Q: The target is a PIN domain-containing protein from the Terrabacteria group, possibly just one domain of it, and the binder is a nanobody.

Target sequence: MTLVNKPARPAITTKDYELAAEFFNTCRRNGVQGSNTDFLICAVAHRRGYSIYTTDKDFENFRSYIPVVLY

Starting nanobody: QVQLQESGGGLVQAGGSLRLSCAASGSGVSRAIFDWDRQAPGKQRELVATINSRNVPTYADSVKGRFTISRDNAKNTVYLQMNSLKPEDTAVYYCNAEIESYGGRIETYWGQGTQVTVSS

Co-folded model of the target and the binder:
């Protein structure tokens, strides 16, 4: 279960997808894999200044390489 | 209404530096997410750098270590410092802002662009 702190259904923009692609490349370059959905969540949260509340341990791995703020 | 005006583009030799400015005015600009994008002739527009409302920047891989995005909240101005320029950086550079409006809708505003040409 992965939740974004604040809005239940944040609007997703073209810029969110573009940043998600950059996050994917950054993590992959460092040996960390994740789903497109995971990186989109990270991009939306980063751009809007939200925290991510999740039980998915993959997000701890992302924190080393991209700006992820966890609960 | 939101207006964005880029400046600082020009012709520069490879290895040189330029600083782009984006002056923002209008409702909500202090809370905006700002991006610099670029588009070279015949190519798709690409993200260069983003800076969120908490002043945290992120960069495309192609510019990391060479470009720096920053913002001056007192002047509502966003900057792109471009160092170690390469001919591949030649493009029209666009400032854009995303602002959340009443009701949660995200509105995007674009400047007219400023040309950067890097000669070898």
């Amino acid at each position: 279960m992965t939740l974004v702190n604040k809005p239940a259904r944040p609007a997703i923009t073209t810029k969110d997808y573009e940043l998600a692609a950059e996050f994917f490349n950054t993590c992959r370059r460092n040996g960390v894999q994740g789903s497109n959905t995971d990186f989109l969540i990270c991009a939306v949260a980063h751009r809007r200044g939200y925290s991510i509340y999740t039980t998915d341990k993959d997000f701890e791995n992302f924190r080393s390489y991209i700006p992820v703020v966890l609960y | 209404q939101v207006q964005l005006q880029e400046s600082g583009g020009g012709l520069v030799q490879a290895g040189g530096s330029l600083r782009l400015s984006c002056a923002a005015s209008g409702s909500g600009v202090s809370r905006a997410i700002f991006d610099w994008d670029r588009q070279a002739p015949g190519k798709q527009r690409e993200l260069v750098a983003t800076i969120n409302s908490r002043n945290v920047p992120t960069y495309a891989d192609s510019v990391k270590g060479r470009f720096t995005i920053s913002r001056d909240n007192a002047k509502n101005t966003v900057y792109l410092q471009m160092n170690s320029l390469k001919p591949e950086d030649t493009a029209v550079y666009y400032c854009n802002a995303e602002i959340e409006s009443y009701g949660g809708r995200i509105e995007t505003y674009w400047g007219q662009g400023t040309q950067v040409t890097v000669s070898s």

How does this design sit on the target?

A: All structures and binding changes here are computed by a model that assesses predicted interfaces; none is measured. Numbering runs sequentially along each chain, without an antibody scheme.

The nanobody meets a mostly helical surface. Its D35 forms salt bridges with the target's K15 and R47, while its D37 pairs with K15 and its E98 with R47. CDR2 lies across the target's L19, F23 and H46, and CDR3 reaches the loop residue T13. The framework also contributes, with D61 pairing with the target's R29.

Q: The first round is N96→R in CDR3, where the asparagine only grazes the target's K15. What happens?

A: The change is predicted to be deleterious, and the starting design remains the parent sequence. The variant cannot be placed reliably, so its contacts are unknown. A long, positive side chain beside K15 may be repelled or crowded.

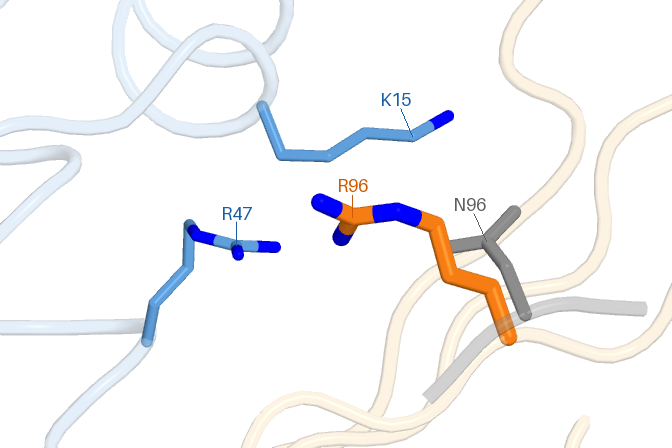
N96→R beside the target's K15 and R47, with the old side chain gray, the new one orange and target residues blue. Throughout, dashed lines are the polar contacts of just the one model drawn; a bond that most other predictions lack is treated as absent in the text.

Q: In CDR2, N52 hydrogen-bonds to the backbone of the target's H46 and rests against R47. What about N52→F?

A: It is predicted to diminish binding, so N52 stays. The binding arrangement is again too uncertain to read. Phenylalanine's side chain cannot make that hydrogen bond, and its ring may be too bulky here.

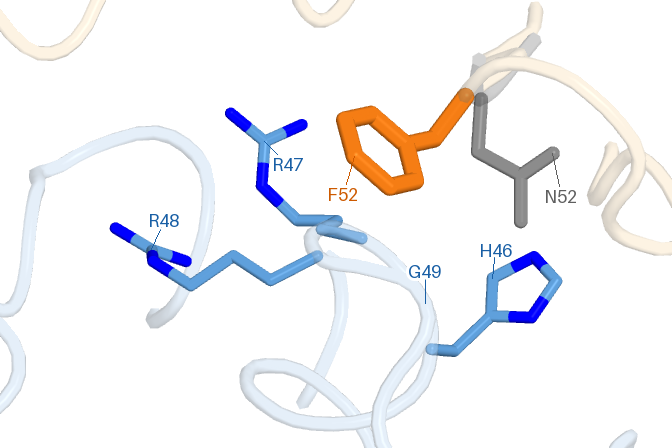
N52→F with the target's H46, R47, R48 and G49.

Q: T58, also in CDR2, lies against the target's L19 and F23 and hydrogen-bonds to H46. How does T58→V fare?

A: It is predicted to boost binding greatly, and this variant becomes the parent sequence. V58 nestles among L19, F23, H46 and P67, while the binder's L47 loses touch with L19. Valine has nearly threonine's shape, with a methyl replacing the hydroxyl. In this largely nonpolar pocket, a snug hydrophobic fit seems worth more than the hydrogen bond.

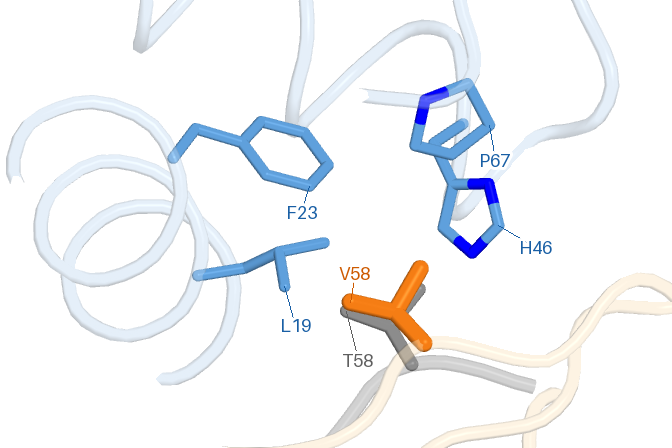
T58→V among the target's L19, F23, H46 and P67.

Q: I106 in CDR3 leans on the target's T13. What does I106→F do?

A: This is predicted to be beneficial, and F106 joins V58 in the parent sequence. The ring keeps T13 and also reaches R48, plausibly because a flat aromatic face sits well against arginine. Elsewhere, the target's R47 loses its salt bridge to D35 and hydrogen bond to T50, and the binder's D37 is no longer near the like-charged E18.

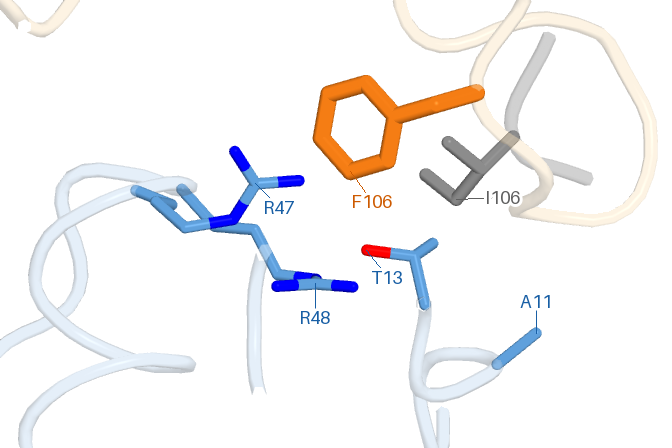
I106→F near the target's A11, T13, R47 and R48.

Q: Nearby, E98 now touches the target's K15 and forms a salt bridge with R47. And E98→F?

A: The prediction is strongly deleterious, so the glutamate is retained. F98 contacts T13, R47 and R48, and the nanobody shifts on the target. The likely cost is losing a negative partner for R47, which the ring's contacts apparently cannot replace.

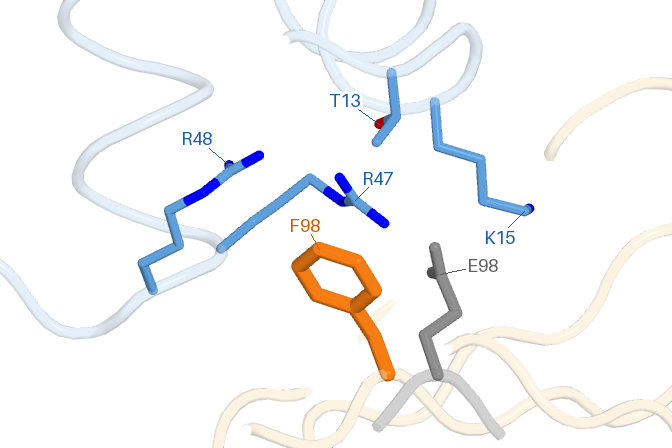
E98→F with the target's T13, K15, R47 and R48.

Q: F106 spans the target's T13 and R48. What follows from F106→V?

A: Binding is predicted to diminish, and the parent sequence keeps F106. Valine touches T13 but falls short of R48. The links from D35 and T50 to R47 return, along with D37's closeness to E18, much as with isoleucine here. That suggests the ring's reach is what helps.

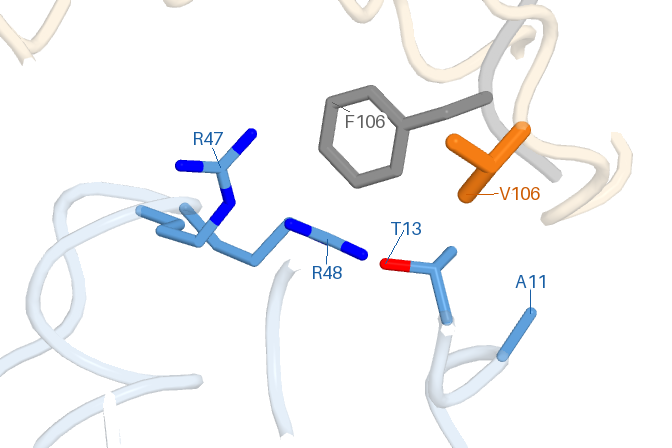
F106→V near the target's A11, T13, R47 and R48.

Q: V58 sits among the target's L19, F23, H46 and P67. How about V58→I?

A: A large drop in binding is predicted, so V58 stays. Isoleucine touches the same residues, so the contacts alone do not explain it. Its extra carbon may overfill a tight pocket.

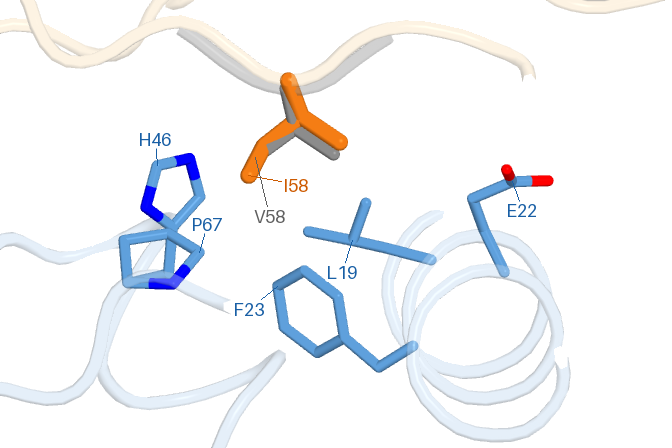
V58→I with the target's L19, E22, F23, H46 and P67.

Q: What about F106→G, again where the ring meets the target's T13 and R48?

A: That is predicted to be deleterious and is not carried forward. Glycine makes no lasting contact with the target, and the binder's E98 loses touch with K15. Removing the side chain gives up the ring's packing and may also loosen CDR3.

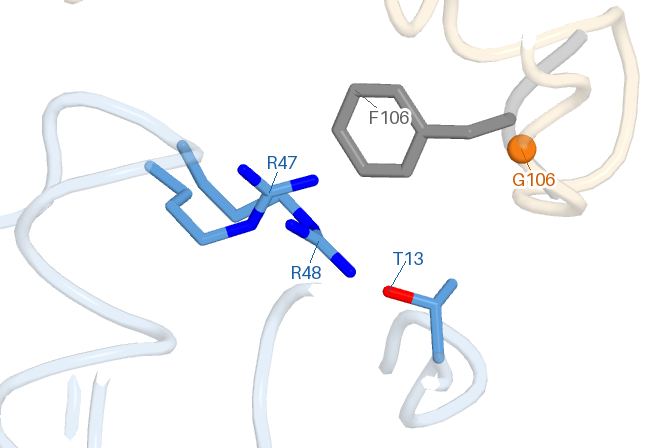
F106→G with the target's T13, R47 and R48.

Q: In CDR1, I33 rests against the target's R47. What is the effect of I33→L?

A: It is predicted to diminish binding, leaving the parent sequence as it is. Leucine still touches R47. The D35–R47 salt bridge returns and the binder's W110 meets K15, but D37 nears E18 and D61 loses its packing against R29. Leucine has the same volume with different branching, so its bulk may sit awkwardly beside R47.

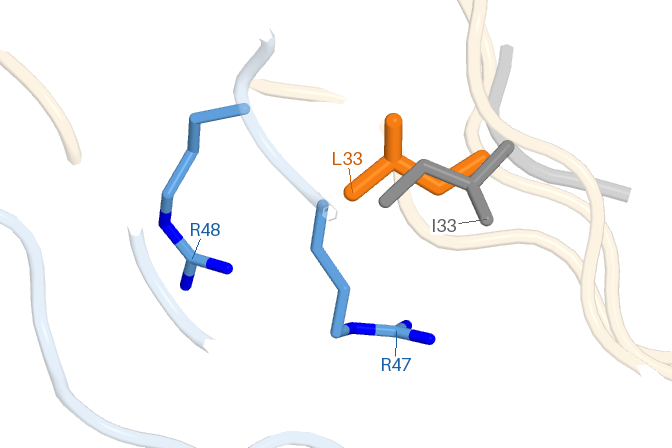
I33→L beside the target's R47 and R48.

Q: G104 in CDR3 just brushes the target's A11. What comes of G104→M?

A: The predicted effect is deleterious, so glycine remains. Methionine reaches A8 and P10 near the target's N-terminus, yet these contacts bring no net benefit. Perhaps the loop needs glycine's backbone freedom.

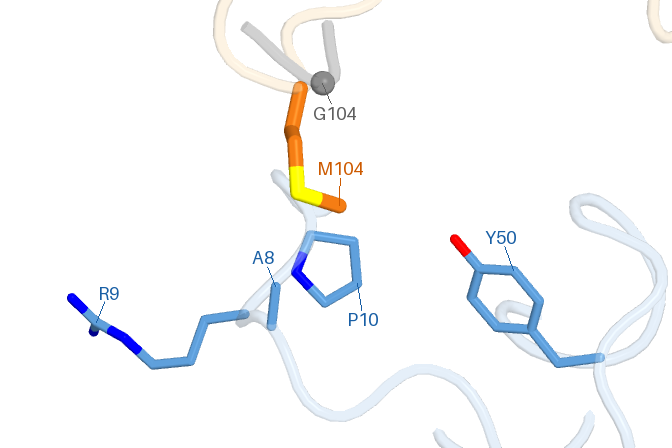
G104→M near the target's A8, R9, P10 and Y50.

Q: Y59 in CDR2 has only a glancing contact with the target's E22. And Y59→W?

A: This is predicted to be neutral and is not adopted. Tryptophan finds no consistent partner on the target. With so little contact either way, the choice of ring probably matters little.

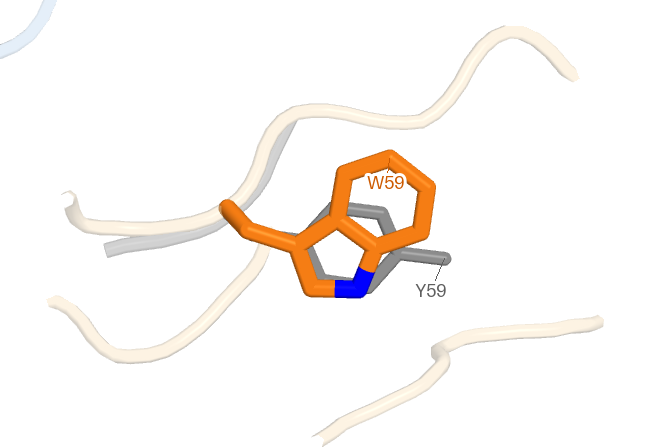
Y59→W, with no target residue close enough to be drawn.

Q: D35 in CDR1 currently forms a salt bridge with the target's K15. How does D35→L turn out?

A: It is predicted to diminish binding sharply, and D35 is kept. Leucine lies against K15 but cannot balance its charge. Covering a lysine with a nonpolar group while removing an acidic partner is probably costly.

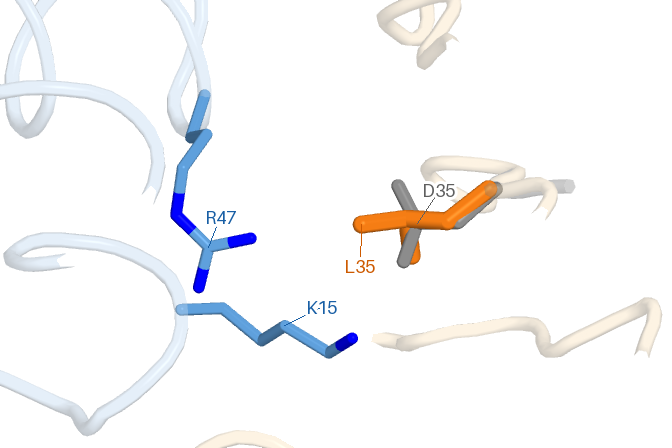
D35→L with the target's K15 and R47.

Q: What does V58→L do in the pocket where valine meets the target's L19, F23, H46 and P67?

A: It is predicted to be strongly deleterious, so valine holds its place. Leucine touches the same residues, but the binder's N52 loses its packing against H46, V56 leaves P67, and D61 loses a backbone hydrogen bond to E22. Contacts gained from D35 to R47 and from E98 to T13 do not compensate, and D37 again nears E18. As with isoleucine, the side chain seems too large, here perhaps nudging CDR2 out of position.

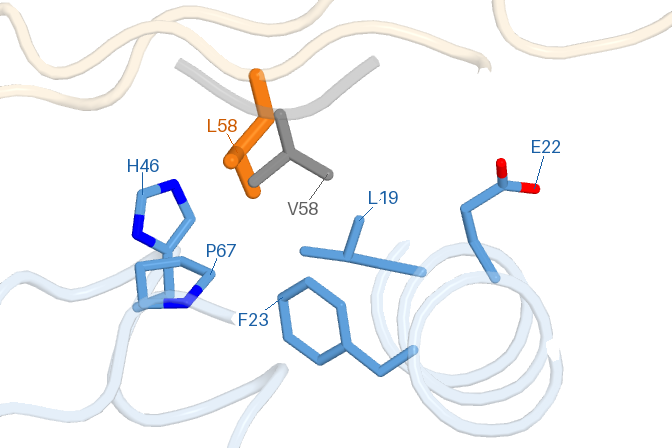
V58→L with the target's L19, E22, F23, H46 and P67.

Q: V56 in CDR2 lies against the target's H46 and P67. What about V56→T?

A: Predicted binding is essentially unchanged, and the parent sequence retains V56. Threonine keeps both contacts. The swap reverses the one made at position 58, so its neutrality suggests a more exposed spot that tolerates a hydroxyl.

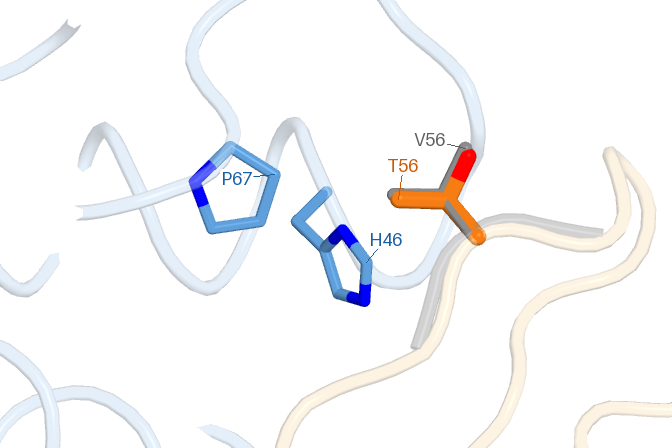
V56→T beside the target's H46 and P67.

Q: How does I33→F fare, at the isoleucine that touches the target's R47?

A: This change is predicted to be deleterious and is dropped. The ring contacts H46 as well as R47, and the D35–R47 salt bridge reappears. The binder's E98 gains a hydrogen bond to T13, but leaves K15 and approaches the like-charged D16. Extra bulk may crowd this charged region.

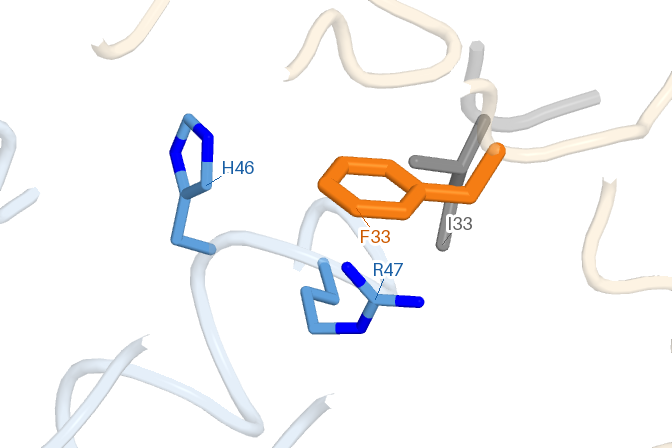
I33→F beside the target's H46 and R47.

Q: And I33→A, at that same contact with R47?

A: It is predicted to boost binding, so A33 enters the parent sequence alongside V58 and F106. Alanine still touches R47, which regains its salt bridge to D35 and hydrogen bond to T50. Meanwhile V56 loses its packing against H46, E98 leaves K15, and D37 nears E18. The salt bridge also returns with leucine and phenylalanine, so it cannot be the whole explanation. More likely, a small side chain gives R47 room to settle among its polar partners.

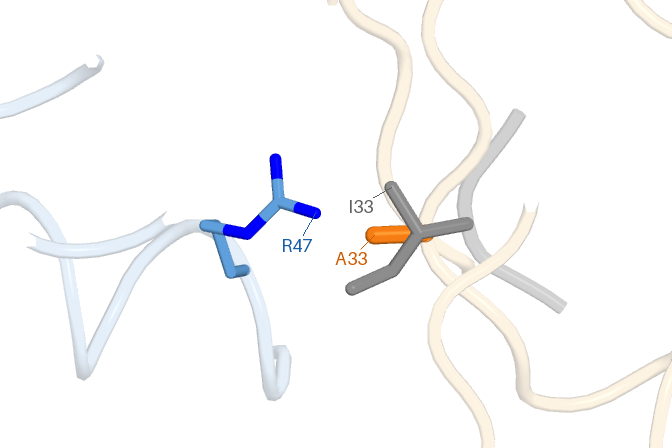
I33→A beside the target's R47.

Q: E107 in CDR3 has no persistent contact with the target. What does E107→D do?

A: The prediction is neutral, and E107 stays. Aspartate also keeps clear of the target, so shortening this side chain while preserving its charge presumably alters little.

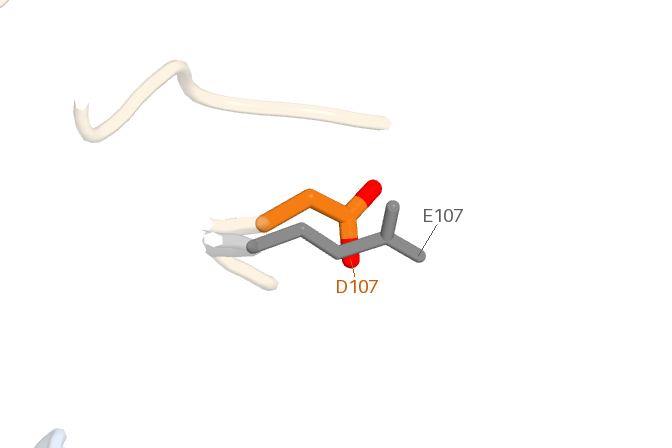
E107→D, with no target residue near enough to be drawn.

Q: R105, in the same loop, also lacks a stable target contact. What about R105→L?

A: It is predicted to leave binding about the same and is not carried forward. Leucine skims the target's A11. The binder's R45 gains a salt bridge to E18 but also comes near the like-charged K15, effects that may cancel.

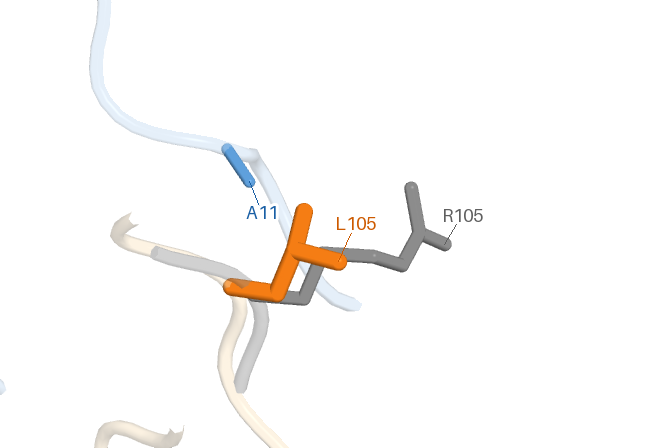
R105→L near the target's A11.

Q: Which design comes out best overall?

A: The one combining I33→A, T58→V and I106→F. It is predicted to bind far better than the starting design, with moderate confidence in its modelled interface.

Final nanobody: QVQLQESGGGLVQAGGSLRLSCAASGSGVSRAAFDWDRQAPGKQRELVATINSRNVPVYADSVKGRFTISRDNAKNTVYLQMNSLKPEDTAVYYCNAEIESYGGRFETYWGQGTQVTVSS

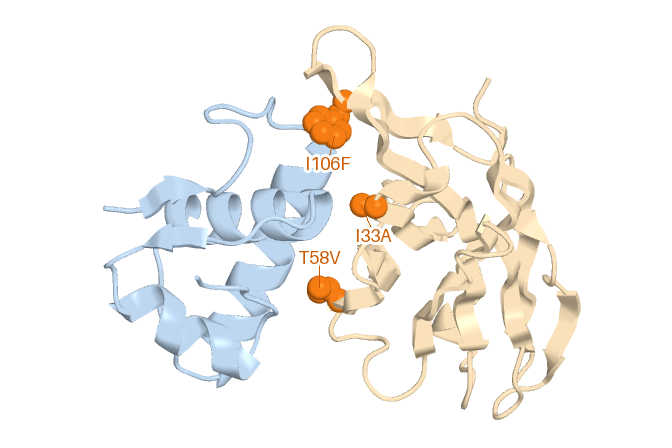
The whole final complex, with the target pale blue, the nanobody pale orange and the side chains that differ from the start as orange spheres.

Q: So what does this target want from a binder?

A: The predictions favor a small hydrophobic side chain in the pocket formed by the target's L19, F23, H46 and P67. Valine at binder position 58 suits it, whereas threonine appears too polar and isoleucine and leucine too large.

They also favor acidic partners for the target's K15 and R47, notably the binder's D35 and E98, with a small residue at position 33 beside R47. An aromatic ring at binder position 106 is preferred, apparently for its reach to the target's R48. The binder's N52, which hydrogen-bonds to the target's backbone at H46, and its G104 are worth keeping, though each is compared with just one alternative. Binder positions 56, 59, 105 and 107 tolerate the changes tried.

The predictions argue against replacing those acids with nonpolar groups, placing arginine at position 96 beside K15, and adding bulk at positions 33, 52 or 58. On this surface, matching size and charge appears to matter more than simply touching more of the target.